# Minibinder design against dUTP diphosphatase

Target, dUTP diphosphatase: MINIKVKEIRPGSLPERHGDWIDLKAGMTVKYNKGDFLMIPLGVAMKLPQEYEGHLLPRSSTFKKYKILLVNSTGIIDNAYCGNGDEWQFPALAMEDGVIKKGDRIAQFRVVPVMKSVKFSIREDLGSKDRGGFGSTGV

Starting binder: DRRERALARVRELLRIIRNPRDRRTLLILQYFFQNNHHVSEEEYRAIMELLDEILERFEERQRAANS

The predicted pose of the binder on its target:
Amino acid sequence: MINIKVKEIRPGSLPERHGDWIDLKAGMTVKYNKGDFLMIPLGVAMKLPQEYEGHLLPRSSTFKKYKILLVNSTGIIDNAYCGNGDEWQFPALAMEDGVIKKGDRIAQFRVVPVMKSVKFSIREDLGSKDRGGFGSTGV
Amino acid sequence: DRRERALARVRELLRIIRNPRDRRTLLILQYFFQNNHHVSEEEYRAIMELLDEILERFEERQRAANS
Repeated sequence: MINIKVKEIRPGSLPERHGDWIDLKAGMTVKYNKGDFLMIPLGVAMKLPQEYEGHLLPRSSTFKKYKILLVNSTGIIDNAYCGNGDEWQFPALAMEDGVIKKGDRIAQFRVVPVMKSVKFSIREDLGSKDRGGFGSTGV
Repeated sequence: DRRERALARVRELLRIIRNPRDRRTLLILQYFFQNNHHVSEEEYRAIMELLDEILERFEERQRAANS
């Protein structure tokens, strides 16, 4: 079981698990115009276990309902982002005028194991046959 | 592909657009396409419409400057 410590920065913003993903809510109502850049607070700070990082995405319905783009693509949340004031955010570009109401589930996240330590062993010969595919001769 | 074409279009507009707000939007979209390898059809269409509007505003400013 993965244990995540959660601080509810804004009332009513606790994460909700729906299937394989955990939903996050808009921590405040935001009215926007086309072309606006938004930093939508998600109302929580979280301390992820040291072995994990957070992956933040929009929900599949988010663009259709609100016409906002998550501008960081997949939001990678480092496990060092774990202070009481380290509120999770949804950086968005508004593609149309609209409104997001406090409590609207606009984002989802998962936790993913961080990469283990990497060592490079330099070799002149990898000991394997070429697969080919990069401009191979023989045509 | 359509991602690379969109990115090329954004870069082309950045060469000519001087309006600060439009430049900010273009820089955000440049970053978006640089870091997103999968963009839905709906997202792509909305972005293309916004780029068309930015270009149209620029062209209108050019016509006004020449009158």

All structures and changes in binding described here are computed by a model, not measured.

## 1. Candidate R21M, L29I, A46S

In the binder's second helix, R21 forms a salt bridge with target D36 and a hydrogen bond to the backbone of target K34, while L29 rests against target L93. A46, in the third helix, meets target F63 and M95. The predicted effect of R21M, L29I and A46S together is unfavorable for binding, so the starting design remains the running best.

M21 makes no lasting contact, I29 only grazes L93, and S46 keeps both neighbors. Binder E42 gains a salt bridge with target K67. The lost polar contacts and looser packing may both contribute, but their effects cannot be separated.

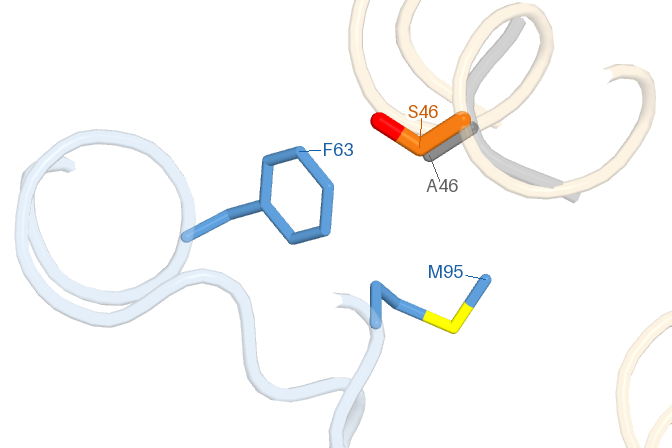
A46S beside target F63 and M95, with the old side chain in gray, the new one in orange and target residues in blue. These views use one predicted model apiece and draw its polar contacts as dashes; the text goes by what most predictions agree on, which may be fewer bonds.

## 2. Candidate E43V

Binder E43, in the third helix, lies against target F63 and L69. The predicted consequence of E43V for complex formation is a large loss, and the mutation is dropped.

The model cannot place this candidate reliably on the target. Valine might seem suited to two hydrophobic neighbors, but it is shorter than glutamate and branches near the backbone, which may spoil the fit or the helix.

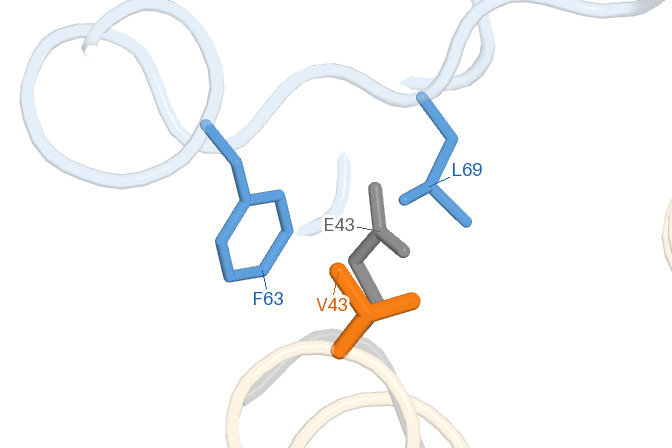
E43V with target F63 and L69.

## 3. Candidate R24I, I28K, F32M

These positions line the binder's second helix. R24 brushes target G35 and F37, I28 sits against F37, V71 and L93, and F32 covers L69. For R24I, I28K and F32M, the model expects binding to fall sharply, and none is kept.

No dependable complex emerges. A lysine charge in the hydrophobic patch around position 28 is a plausible cause, though the other mutations may share responsibility.

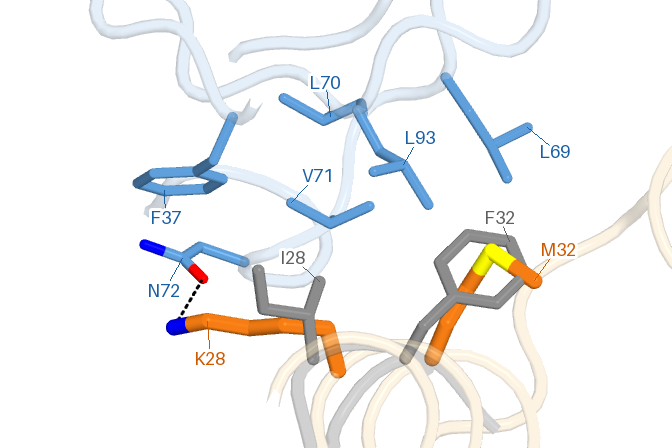
I28K and F32M among target F37, L69, V71, N72 and L93.

## 4. Candidate E43M

E43M replaces the binder glutamate that contacts target F63 and L69 with a long, uncharged side chain. In comparison to the running best, this candidate shows a loss of predicted affinity, so E43 stays.

Its placement on the target is uncertain. Methionine fares less badly than valine, perhaps because it preserves reach. That both fall short suggests the carboxylate matters too, although the contacts do not show how.

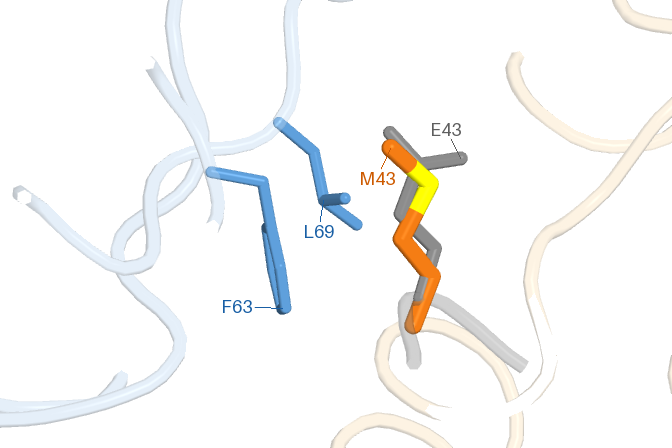
E43M beside target F63 and L69.

## 5. Candidate E53D

Binder E53, further along the third helix, leans against target K34 and forms a salt bridge with it. With E53D, the candidate is predicted to rank far above the running best as a binder, and it takes that place.

D53 keeps the salt bridge without the packing. Binder E49 now also pairs with K34, and T25 reaches target L93, while R21 loses its backbone hydrogen bond and I47 loses target M95. The shorter acid may let the helices settle more favorably while retaining the charge pair.

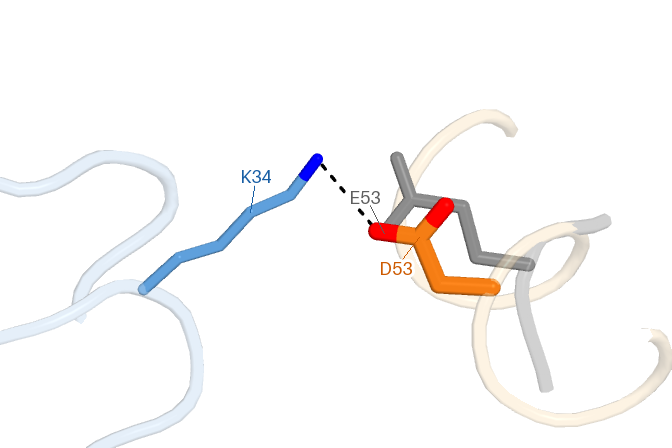
E53D with target K34.

## 6. Candidate R24Q, E41D, L55R

In the running best, R24 lies against target F37, while E41 and L55 in the third helix have no persistent partner on the target. The modelled effect of R24Q, E41D and L55R is unfavorable for binding, and the candidate is set aside.

None of the new residues holds a target contact. Glutamine may cover the F37 ring less well than arginine does, but the other mutations could also act through the binder's own fold.

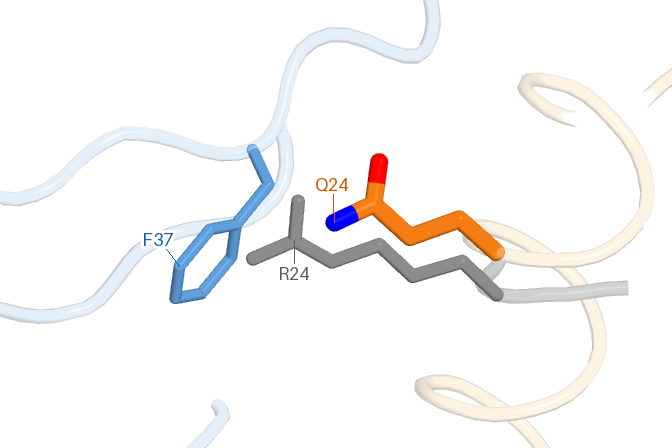
R24Q near target F37.

## 7. Candidate Y31K, E42L, E49Y

Binder Y31, in the second helix, rests on target loop residues N72 and S73. E42 touches target F63 and pairs with K64, and E49 pairs with K34. For complex formation, the computed consequence of Y31K, E42L and E49Y is a large loss, so all three are discarded.

The model finds no convincing arrangement of the complex. Removing two acids and adding a lysine may make the binder a poorer match for this lysine-bearing surface, but no single mutation is isolated.

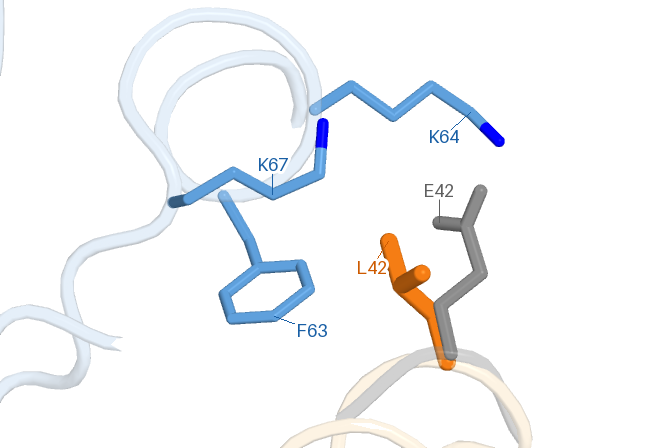
E42L with target F63, K64 and K67, with the candidate laid onto the earlier design's pose.

## 8. Candidate R2E

R2 sits in the binder's first helix and makes no sustained contact with the target. For R2E, the model expects binding to fall, and R2 is retained.

E2 does not engage the target either, so the contacts leave this result unexplained.

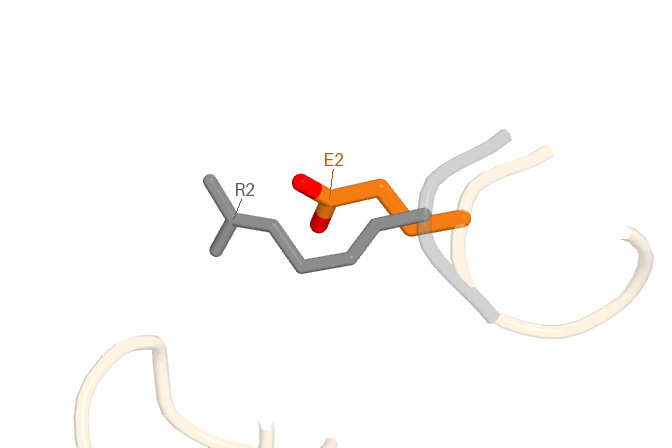
R2E, with no target residue close enough to be drawn.

## 9. Candidate Y31M, I47D, L50K

Binder Y31 contacts target N72 and S73. In the third helix, I47 lies against target L69, and L50 against K34 and M95. Compared with the running best, the candidate carrying Y31M, I47D and L50K shows a large loss of predicted affinity and is not carried forward.

No reliable binding geometry is found. Two hydrophobic contact residues become charged, probably at a cost in both packing and desolvation, and K50 could also repel target K34. The contribution of Y31M is unknown.

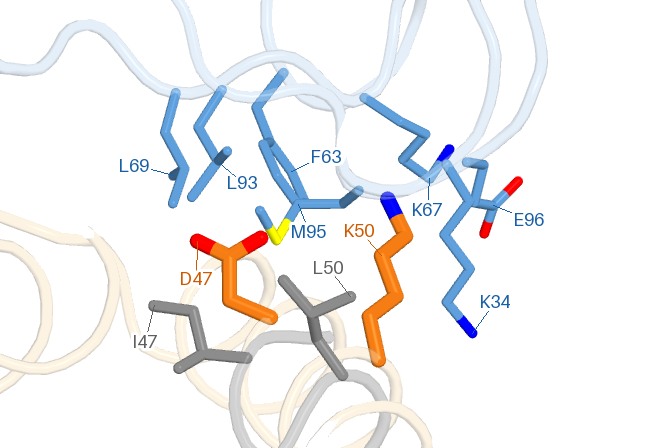
L50K and I47D near target K34, L69, L93 and M95, with the candidate laid onto the earlier design's pose.

## 10. Candidate F32Y

Binder F32 now spans L69 and V71 on a target strand. With F32Y, the candidate is expected to rank alongside the running best as a binder, and F32 stays.

Y32 keeps L69 but not V71, and binder E49 loses its salt bridge with target K34. The retained ring probably does most of the work, with the hydroxyl bringing no evident benefit.

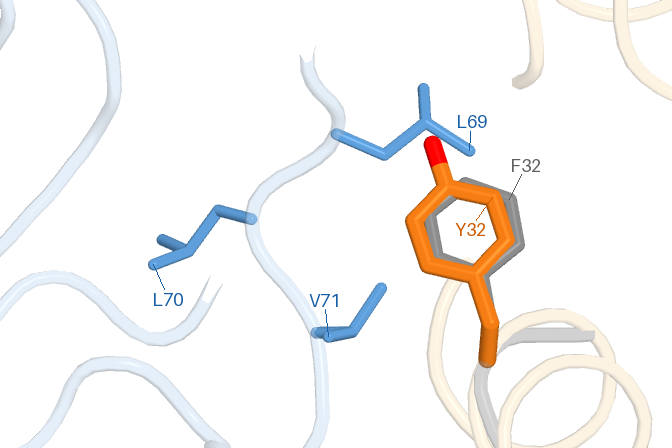
F32Y beside target L69, L70 and V71.

## 11. Candidate R21K, I28L, E49D

Binder R21 pairs with target D36, I28 contacts F37 and V71, and E49 pairs with K34. The predicted effect of R21K, I28L and E49D is favorable for binding, making this candidate the running best.

L28 keeps both hydrophobic neighbors and adds target N72. Both salt bridges go, leaving K21 only skimming target G35 and D49 only skimming K34. Binder I47 regains target M95, while R24 loses F37. Leucine's shape and helix preference may outweigh the lost charge pairs, though the gain belongs to the three mutations jointly.

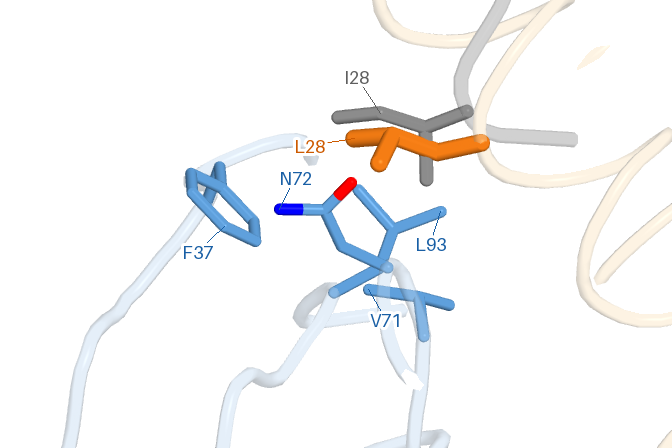
I28L among target F37, V71, N72 and L93.

## 12. Candidate L28K, D49E, L50V

Binder L28 sits against target F37, V71 and N72. D49 is in marginal contact with target K34, and L50 touches K34 and M95. The predicted consequence of L28K, D49E and L50V for complex formation is a large loss, and the running best stands.

K28 still lies along F37 and V71 and forms a hydrogen bond with N72. E49 does not restore the salt bridge, V50 holds only M95, and binder I47 loses M95. One hydrogen bond may not repay the burial of a lysine charge, and the smaller valine probably thins the packing.

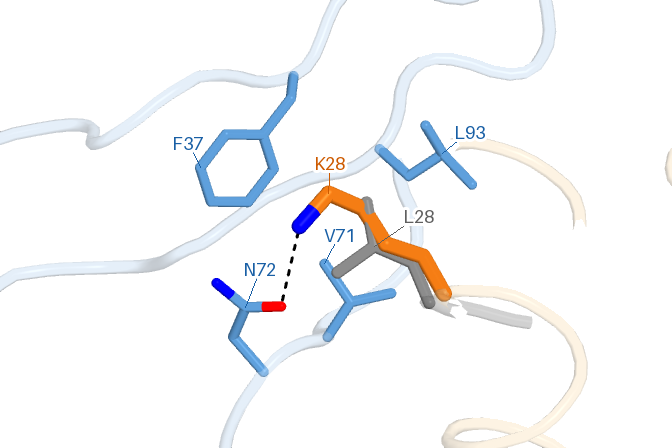
L28K with target F37, V71, N72 and L93.

## 13. Candidate L28T, Y31W, E43G

Binder L28 contacts target F37, V71 and N72. Y31 rests on N72 and S73 and forms a hydrogen bond to the backbone of T74, while E43 meets F63 and L69. For L28T, Y31W and E43G, the model expects binding to fall steeply, and the candidate is dropped.

The complex cannot be modelled with confidence. Threonine offers less hydrophobic surface than leucine, tryptophan lacks the tyrosine hydroxyl, and glycine removes a side chain from an already sensitive position. Any of these could contribute.

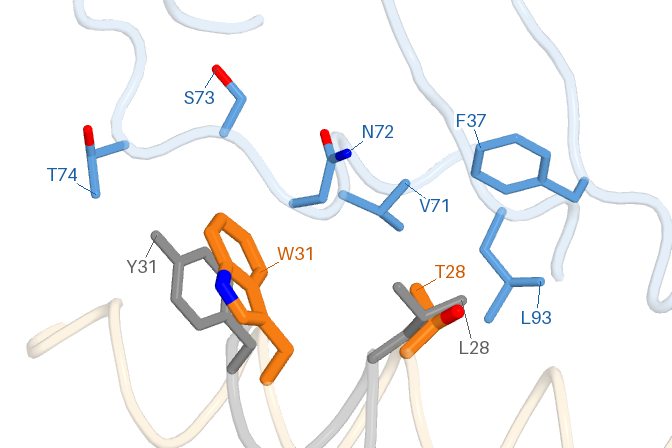
L28T and Y31W near target F37, V71, N72, S73 and T74.

## 14. Candidate T25A, E59R, S67Q

Binder T25, in the second helix, touches target L93. E59 in the third helix and S67 at the chain's end have no regular target contact. Relative to the running best, the candidate carrying T25A, E59R and S67Q shows a gain in predicted affinity and replaces it.

A25 still meets L93, while R59 and Q67 remain unengaged. Binder K21 now lies against target D36 and forms a salt bridge with it, R24 returns to F37, and I47 loses M95. Small, helix-favoring alanine may seat the second helix better, but the distant mutations could also matter.

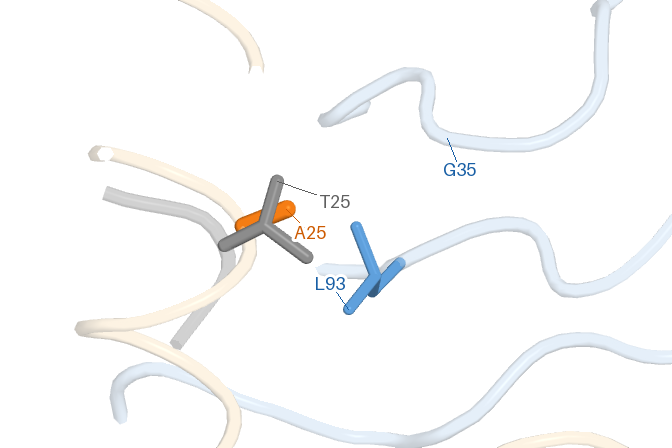
T25A beside target G35 and L93.

## 15. Candidate R24Y, L28T, E43T

Binder R24 lies on target F37, L28 now reaches F37, V71, N72 and L93, and E43 contacts F63 and L69. With R24Y, L28T and E43T, the candidate is predicted to rank far below the running best as a binder, so none is adopted.

The model gives no trustworthy placement. As in candidate 13, positions 28 and 43 both shrink, which may weaken the grip of both helices at once.

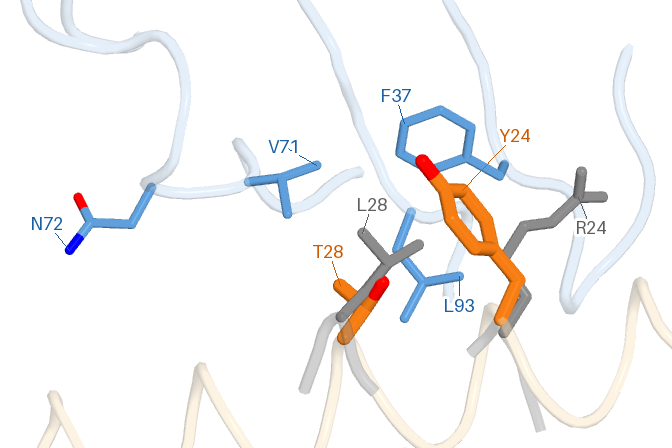
L28T and R24Y near target F37, V71, N72 and L93.

## 16. Candidate K21R, R24Y, Y31K

Binder K21 touches and pairs with target D36, R24 lies on F37, and Y31 covers N72 and S73. The computed effect of K21R, R24Y and Y31K is roughly neutral for binding, and the running best is unchanged.

R21 keeps the salt bridge, adds a hydrogen bond to the backbone of target K34, and touches G35. Y24 stays on F37, while K31 lets go of the target. Binder F32 gains target V71, and binder N35 forms a hydrogen bond to the backbone of S73. These gains may offset the lost ring at 31. The result also suggests that R24Y and Y31K do not by themselves explain candidates 15 and 7.

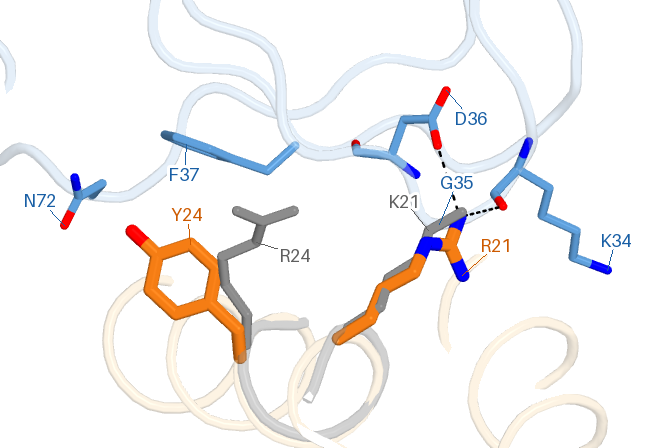
K21R and R24Y with target K34, G35, D36 and F37.

## 17. Candidate F32W, E42A, A46R

Binder F32 contacts target L69. E42 touches F63 and pairs with K67, and A46 sits against F63 and M95. For complex formation, the expected consequence of F32W, E42A and A46R is a loss, and the candidate is not kept.

W32 reaches both L69 and V71, but A42 has no salt bridge and scarcely meets F63. R46 keeps its neighbors and pairs with target E96, yet also presses against the like-charged K67. Binder E43 loses target L69, and K21 loses its packing against D36. Trading attraction to K67 for repulsion may outweigh the new contacts.

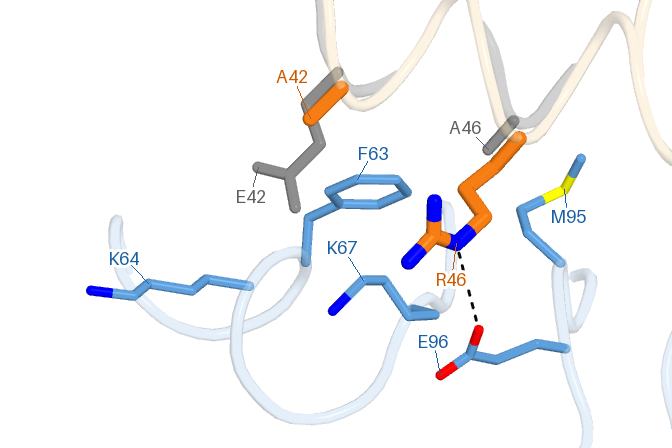
A46R and E42A near target F63, K64, K67, M95 and E96.

## The resulting design

The best design overall is candidate 14, which carries R21K, T25A, I28L, E49D, E53D, E59R and S67Q. It is predicted to bind far better than the starting design, with a confidently modelled interface.

Final binder: DRRERALARVRELLRIIRNPKDRRALLLLQYFFQNNHHVSEEEYRAIMDLLDDILERFRERQRAANQ

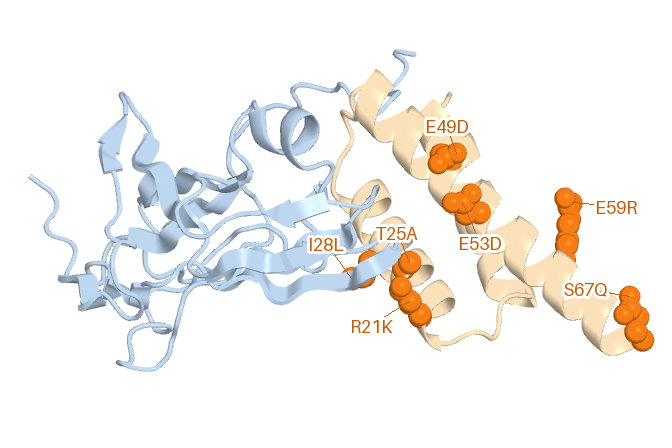
The whole final complex, with the target in pale blue, the binder in pale orange and the side chains that differ from the start as orange spheres.

## What the target wants from a binder

The predictions favor two helices covering the target's hydrophobic F37, F63, L69, V71, L93 and M95. On the binder's second helix, that means leucine at 28 and 29, a small residue at 25, and phenylalanine or tyrosine at 32. On the third, it means alanine at 46, isoleucine at 47 and leucine at 50. Glutamate is favored at 43, even between hydrophobic neighbors.

Around this core, the predictions favor complementary charges. Aspartate at 53, facing target K34, gives the only gain traceable to a single mutation. Glutamate at 42 suits target K64 or K67, and lysine or arginine at 21 suits D36, although that salt bridge and the one from 49 appear dispensable. Arginine or tyrosine at 24 can cover F37, and tyrosine at 31 fits N72 and S73 but seems replaceable when other contacts compensate.

The predictions argue against replacing E43 and against R2E, each unfavorable alone. Evidence from combined mutations also discourages lysine or threonine at 28, charges at 47 and 50, a smaller residue at 50, and a positive charge beside target K67.